Refining a minibinder against actin-depolymerizing factor 10

The site on this flowering-plant protein, actin-depolymerizing factor 10, mixes greasy side chains with positively charged ones. A binder must cover the first kind without stranding the second away from water or an opposite charge. Every structure and binding effect described here is computed, and none is measured.

Target sequence: MEILGFTVMGGGGSPAWIEVPEKSKSAFWELKRRKVHRYVIFKIDDRREEIVVEKTGAPGESYDDFTASLPADDCRYAVYDLDFVSDDNCRKSKIFFISWSPSVSRIRAKTIYAVSRNQFRHELDGVHFEIQATDPDDMDLEVLRGRANRT

Starting binder sequence: MEPFRAEVREFERMAAKIKDKRARRIALEDLDYIKYVLDQLGDDDSPGNVALARMINGWARDGINSAYAAEQ

Predicted starting complex, target first:
């Protein structure tokens, strides 16, 4: 039996809006620890009130492959593993949590993704950066690189 | 929080006047969900809840305005 509830954005504790299945948490762990995914795209399954894995990307996929996998008119969460060489010539990995909410999305979708975000984010230990994106410009690779290279 | 619930009730009256049957149904279904969310926030006027309610109601207002504009 799962407990369904309501997650309040900001402030203190709140009820859970959605279930986060172990499979979805495992996909993040595989990206973080095993480096077998470049990205994971998650979708809220409205009928089951669960966050499920919609797609995983192989380590060889490009950032453009990732952004092309996001729907133009619907919301998603994603994690992306940015692999780069830092200013000190060390190879680094920074994990981004991305809340993708295009302005043209259904209001119901934007709402449930907004209220579920903090609950889901707290299930994903080891994320370095967060992005809230409402259009493609918020997802420009240079935005991610800029955050990852700050000192 | 009651001002945001009152605003949603006004949005429902406006959405009921949308001529396109599919657009009207979608708008009213979205407003039903927003009502549910606002009810779950209760009377907790924390800054986070106020910001969430303002954002959600802003989306609803924009959606209704866009539906009316499309019917010009």
């Amino acid at each position: 039996m799962e407990i369904l509830g309501f997650t309040v954005m900001g402030g203190g504790g709140s009820p859970a809006w959605i279930e986060v299945p172990e499979k979805s948490k495992s996909a993040f762990w595989e990206l973080k620890r095993r480096k077998v995914h470049r990205y994971v795209i998650f979708k809220i399954d409205d009928r089951r009130e669960e966050i499920v894995v919609e797609k995983t990307g192989a380590p060889g996929e490009s950032y453009d492959d990732f952004t092309a996998s996001l729907p133009a008119d619907d919301c998603r969460y994603a994690v992306y593993d940015l692999d780069f060489v830092s200013d000190d010539n060390c190879r680094k990995s920074k994990i981004f949590f991305i809340s993708w909410s295009p302005s043209v999305s259904r209001i119901r979708a934007k709402t449930i993704y907004a209220v579920s975000r903090n609950q889901f984010r707290h299930e994903l230990d080891g994320v370095h950066f967060e992005i809230q994106a409402t259009d493609p410009d918020d997802m420009d690779l240079e935005v991610l690189r800029g955050r990852a290279n700050r000192t | 929080m009651e001002p945001f619930r009152a605003e949603v009730r006004e949005f429902e009256r406006m959405a009921a006047k949308i001529k396109d049957k599919r657009a009207r149904r979608i708008a009213l279904e979205d407003l039903d969900y927003i009502k549910y969310v606002l009810d779950q926030l209760g009377d907790d006027d924390s800054p986070g809840n106020v910001a969430l309610a303002r954002m959600i109601n802003g989306w609803a207002r924009d959606g209704i305005n866009s539906a009316y504009a499309a019917e010009q």

The 72-residue binder faces the target with its second and third helices. Its Asp30 forms a salt bridge with target Arg106, while its Tyr33, Ile34, Leu52, Ile56 and Trp59 cover the target helix from Ile107 to Val115. Each candidate mutates the best binder so far, called the baseline.

The first candidate, Tyr36Val/Gln40Val, changes helix 2 residues that rest against target Trp17. Predicted binding falls sharply, and no reliable complex emerges. Short, branched valines may lack the reach to cover the tryptophan, and they also favor helices only weakly.

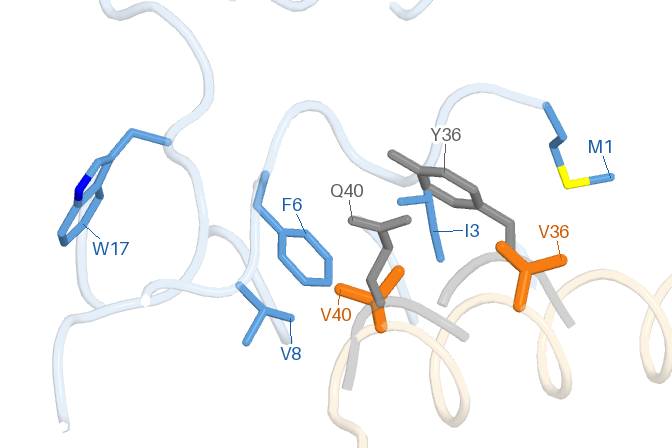
Tyr36Val/Gln40Val near target Phe6, Val8 and Trp17, with old side chains gray, new ones orange and target residues blue. Only one of the repeated predictions is pictured each time, with dashes for its possible hydrogen bonds; some don't hold up in repeat predictions, and the text doesn't count them.

In Ile34Leu/Ala60Pro, the isoleucine lies against target Ile107 and the alanine grazes it. The pair leaves the modelled hold looser than the baseline's. Both new residues meet Ile107, Leu34 also reaches target Thr111, and the binder shifts, adding polar contacts. Proline lacks the backbone hydrogen a helix needs, so strain in helix 3 may outweigh these gains.

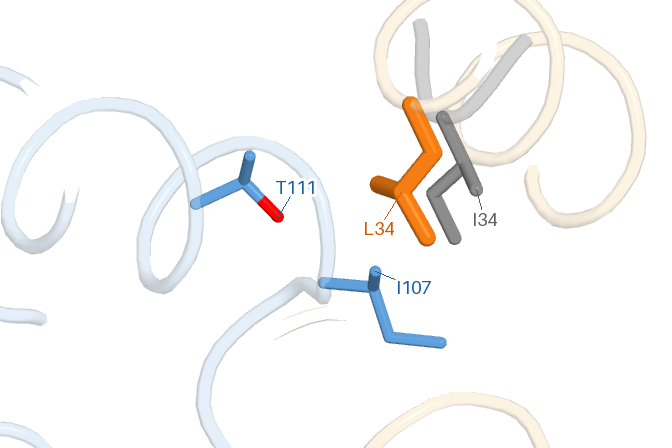
Ile34Leu with target Ile107 and Thr111.

Ile56Val trims a helix 3 residue that contacts target Thr111. This candidate is predicted to bind more loosely. Valine keeps the contact but, being one carbon smaller, probably fills the space less well.

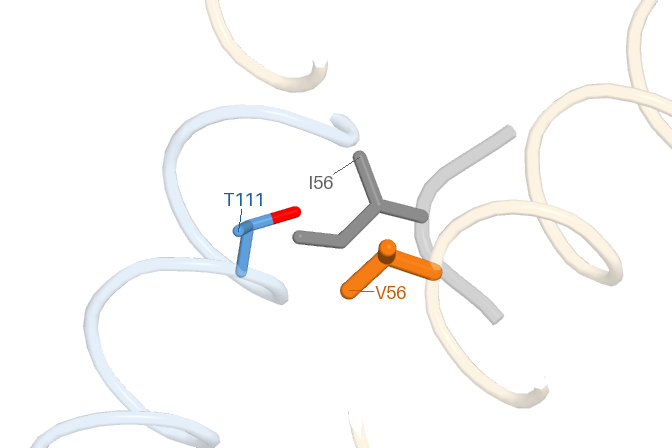
Ile56Val with target Thr111.

Ile56Tyr/Gly63Trp replaces the same isoleucine and a glycine that skims target Ile107. As a variant of the baseline, it is a far weaker binder by prediction, with no dependable placement. Either ring could crowd helix 3 away from the target.

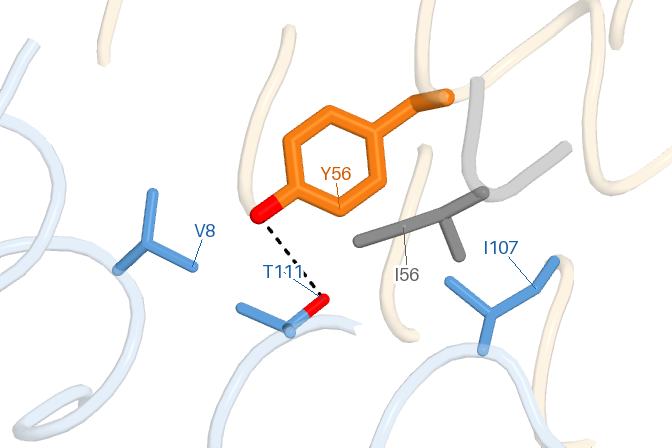
Ile56Tyr with target Val8, Ile107 and Thr111.

Ile26Trp alters a helix 2 residue at the fringe of target Arg106. Computed binding goes down. The tryptophan does lie against the arginine, but binder Trp59 loses target Ile107, suggesting a poor trade of central packing for peripheral contact.

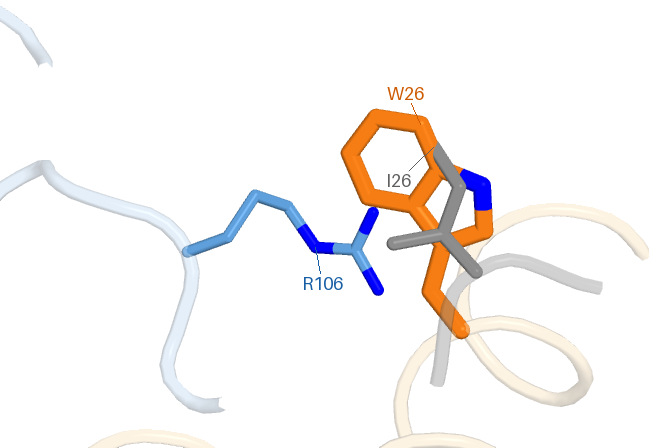
Ile26Trp with target Arg106.

Val37Phe enlarges another neighbor of target Trp17. It leaves the predicted grip much looser. The phenylalanine contacts target Val115 instead, and its rigid ring may be too bulky for a close fit.

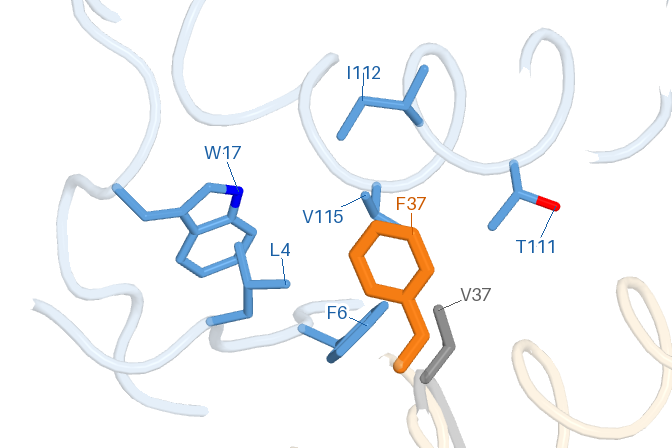
Val37Phe among target Trp17, Thr111, Ile112 and Val115.

Tyr36Met/Gln40Asp revisits the pair resting on target Trp17. The variant is expected to bind more loosely. The binder moves, Met36 finds no lasting partner, and Asp40 only brushes target Pro15. Lost cover over the tryptophan is a plausible cause.

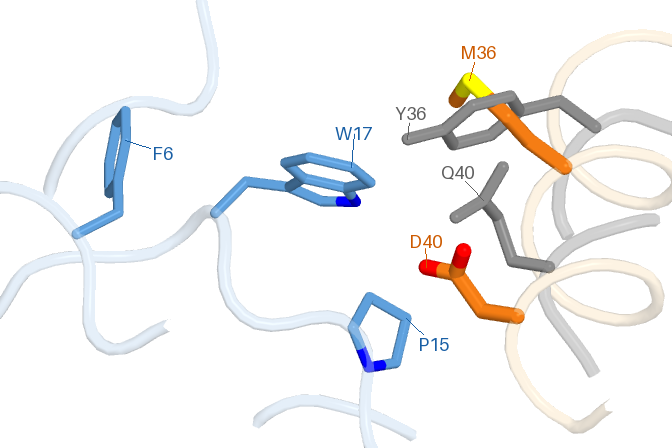
Tyr36Met/Gln40Asp near target Phe6, Pro15 and Trp17.

Ile26Arg/Ala60Val changes residues that lightly touch target Arg106 and Ile107, respectively. It is a stronger binder by prediction and becomes the baseline. Arg26 lies against Arg106, Val60 meets Ile107, and binder Ile34 and Val37 gain target Thr111. Arginines can stack despite their like charges, especially with acids nearby, though neither mutation can be credited alone.

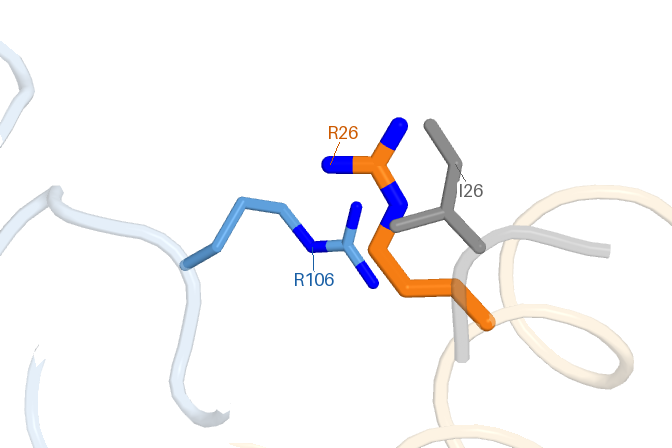
Ile26Arg with target Arg106.

Tyr33Trp enlarges a ring that sits on target Arg108 and Thr111. Predicted binding drops. Tryptophan keeps these partners but the binder shifts, hinting that the larger ring fits only by disturbing its surroundings.

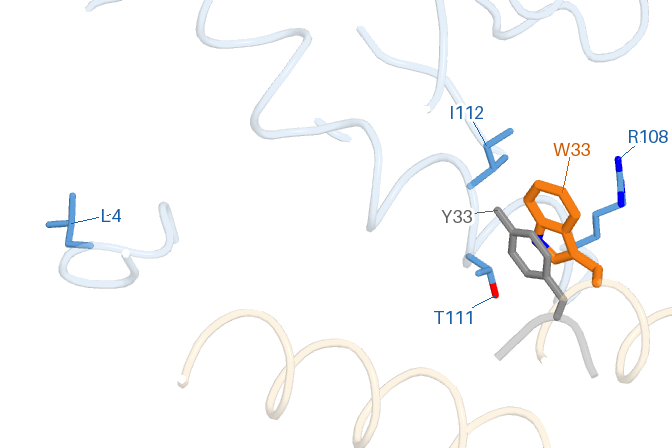
Tyr33Trp with target Arg108, Thr111 and Ile112.

Leu41Val/Asp44Ser changes a leucine now touching target Trp17 and a loop aspartate with no stable partner. The modelled hold slackens. Neither new residue engages the target, and although binder Val37 gains target Val115, binder Tyr33 and Ile34 lose target Thr111. Shortening the leucine may unsettle packing along helix 2.

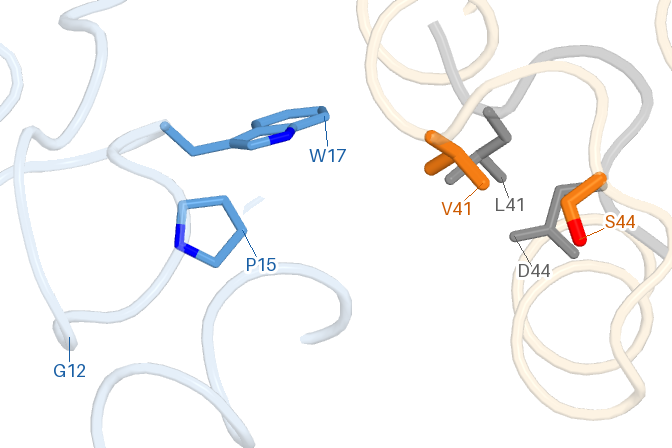
Leu41Val/Asp44Ser near target Gly12, Pro15 and Trp17.

Arg26Ile/Ile56Ala replaces the residues beside target Arg106 and Thr111. This candidate is predicted to bind far more loosely and finds no trustworthy position. The starting binder docks with Ile26, so a gap left by Ala56 is the likelier culprit, though the two are not separated.

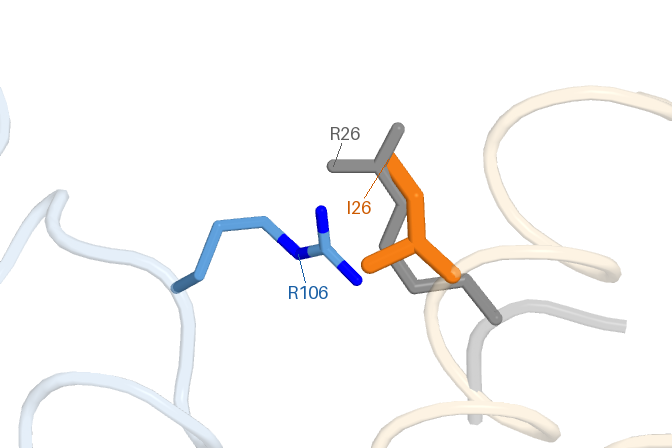
Arg26Ile with target Arg106.

Tyr33Val/Trp59Glu removes the ring over target Arg108 and Thr111 and the ring over target Ile107 and Lys110. The result is a much weaker predicted binder, without a credible complex. Glutamate might pair with the lysine, but that is unlikely to replace so much aromatic surface.

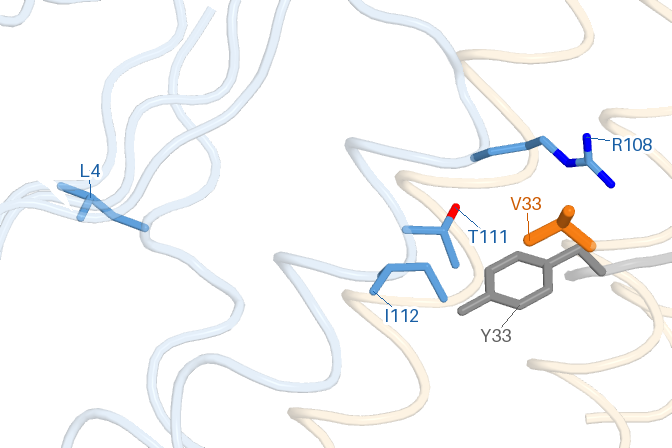
Tyr33Val with target Arg108, Thr111 and Ile112.

Ile56Met again changes the helix 3 neighbor of target Thr111. Computed binding goes up, and this becomes the baseline. Met56 meets target Ile107 as the binder shifts. Binder Arg26 gains hydrogen bonds to the backbone of target Val104 and Ser105, and binder Glu29 forms a salt bridge with target Arg106, while some helix 2 contacts with target Thr111 and Trp17 go. Methionine's flexibility probably permits this seating while still filling the space.

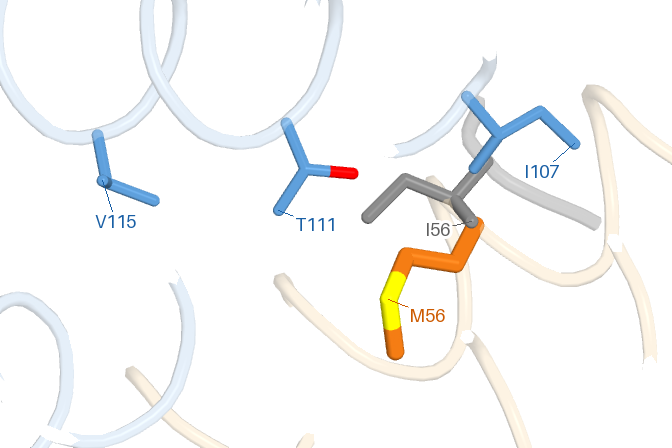
Ile56Met with target Ile107, Thr111 and Val115.

Glu29Gln/Val60Glu changes that salt-bridging glutamate and the valine against target Ile107. The predicted hold is about as it was, so the baseline stays. Gln29 hydrogen-bonds to target Arg106, and Glu60 only grazes Ile107. The binder moves, losing contacts near the target's N-terminus while its Asp30 gains a hydrogen bond to the Ile107 backbone. Gains and losses may cancel.

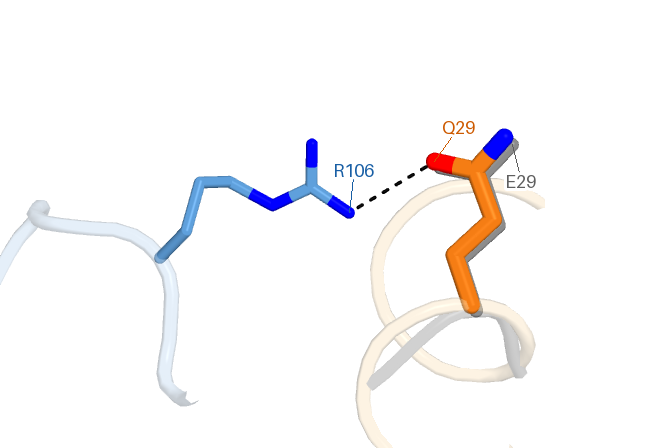
Glu29Gln with target Arg106.

Gly48Ala/Val60Ala alters a helix 3 glycine that brushes target Leu4 and restores the original alanine in place of the valine on target Ile107. It is predicted to bind more tightly and becomes the baseline. Ala48 has no lasting partner, Ala60 merely skims Ile107, and binder Leu52 loses Leu4, but binder Asp30 gains the hydrogen bond to the Ile107 backbone. Alanine favors helices more than glycine or valine does, so a steadier helix 3 may contribute.

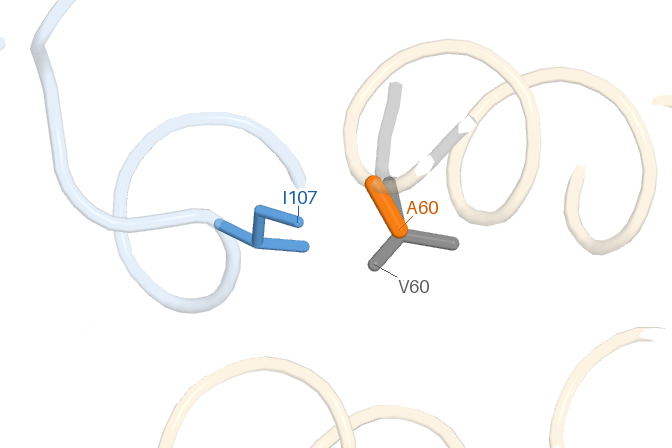
Val60Ala with target Ile107.

Tyr36Trp/Val37Leu enlarges residues that now only skirt target Ile3 and Thr7. It is about an equally effective binder by prediction and is not kept. Both new side chains meet target Val8, and Trp36 also reaches target Gly10. Extra contact at this edge apparently adds little.

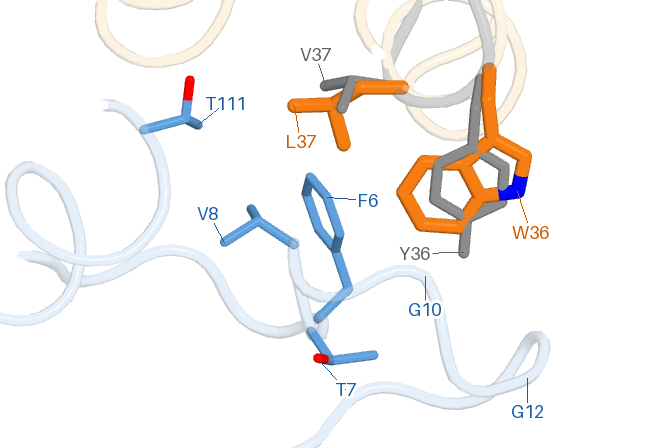
Tyr36Trp/Val37Leu near target Thr7, Val8 and Gly10, with the old binder laid onto the new pose.

Asp30Gln/Ser46Gln changes the aspartate that engages target Arg106 and the Ile107 backbone, along with a loop serine lacking any steady contact. Predicted binding collapses, leaving the placement uncertain. Losing the aspartate's charge and short reach is the likely cause, although the loop mutation is not tested alone.

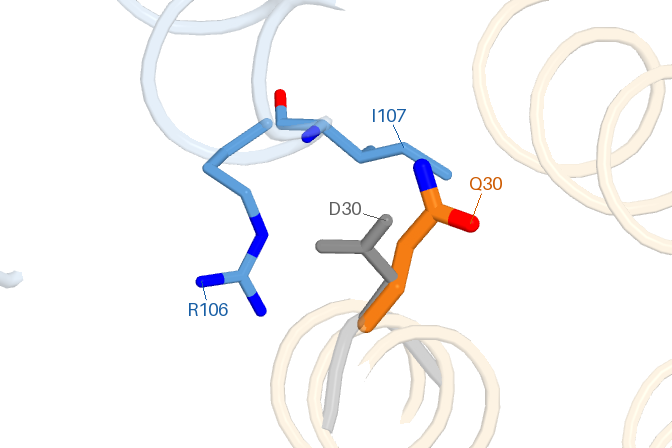
Asp30Gln with target Arg106 and Ile107, with the variant laid onto the earlier design's pose.

The best design carries Ile26Arg, Gly48Ala and Ile56Met. It is predicted to bind far better than the start, with a confidently modelled interface.

Final binder sequence: MEPFRAEVREFERMAAKIKDKRARRRALEDLDYIKYVLDQLGDDDSPANVALARMMNGWARDGINSAYAAEQ

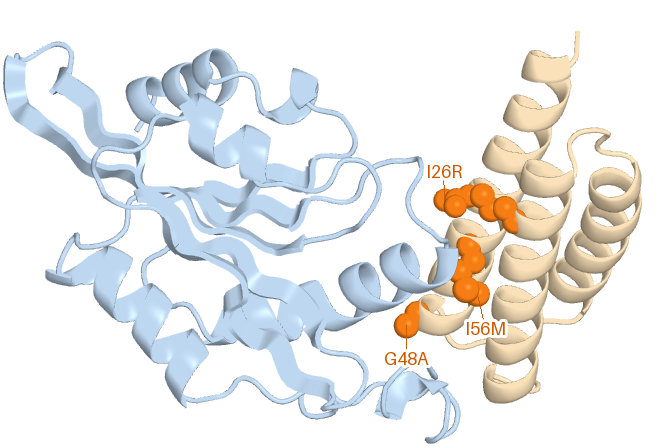
The final complex, with the target pale blue, the binder pale orange and side chains that differ from the start as orange spheres.

The predictions favor a binder that covers target Ile107 and Thr111 and surrounds target Arg106 with polar partners. Binder Tyr33 and Trp59 supply aromatic cover, supported by the aliphatic Ile34. Position 56, back against Thr111 in the final complex, does best with flexible methionine. Around Arg106, the favored arrangement is aspartate at 30, arginine at 26 reaching the target backbone, and a hydrogen-bonding residue at 29, where charge appears less essential. Alanine suits positions 48 and 60.

The predictions argue against shrinking position 56, removing the rings at 33 and 59 together, or placing tryptophan at 26 or 33 or phenylalanine at 37. With less certainty, since they come paired with other mutations, neutralizing Asp30, shortening residues 36, 40 and 41, and putting proline or additional rings in helix 3 are also disfavored.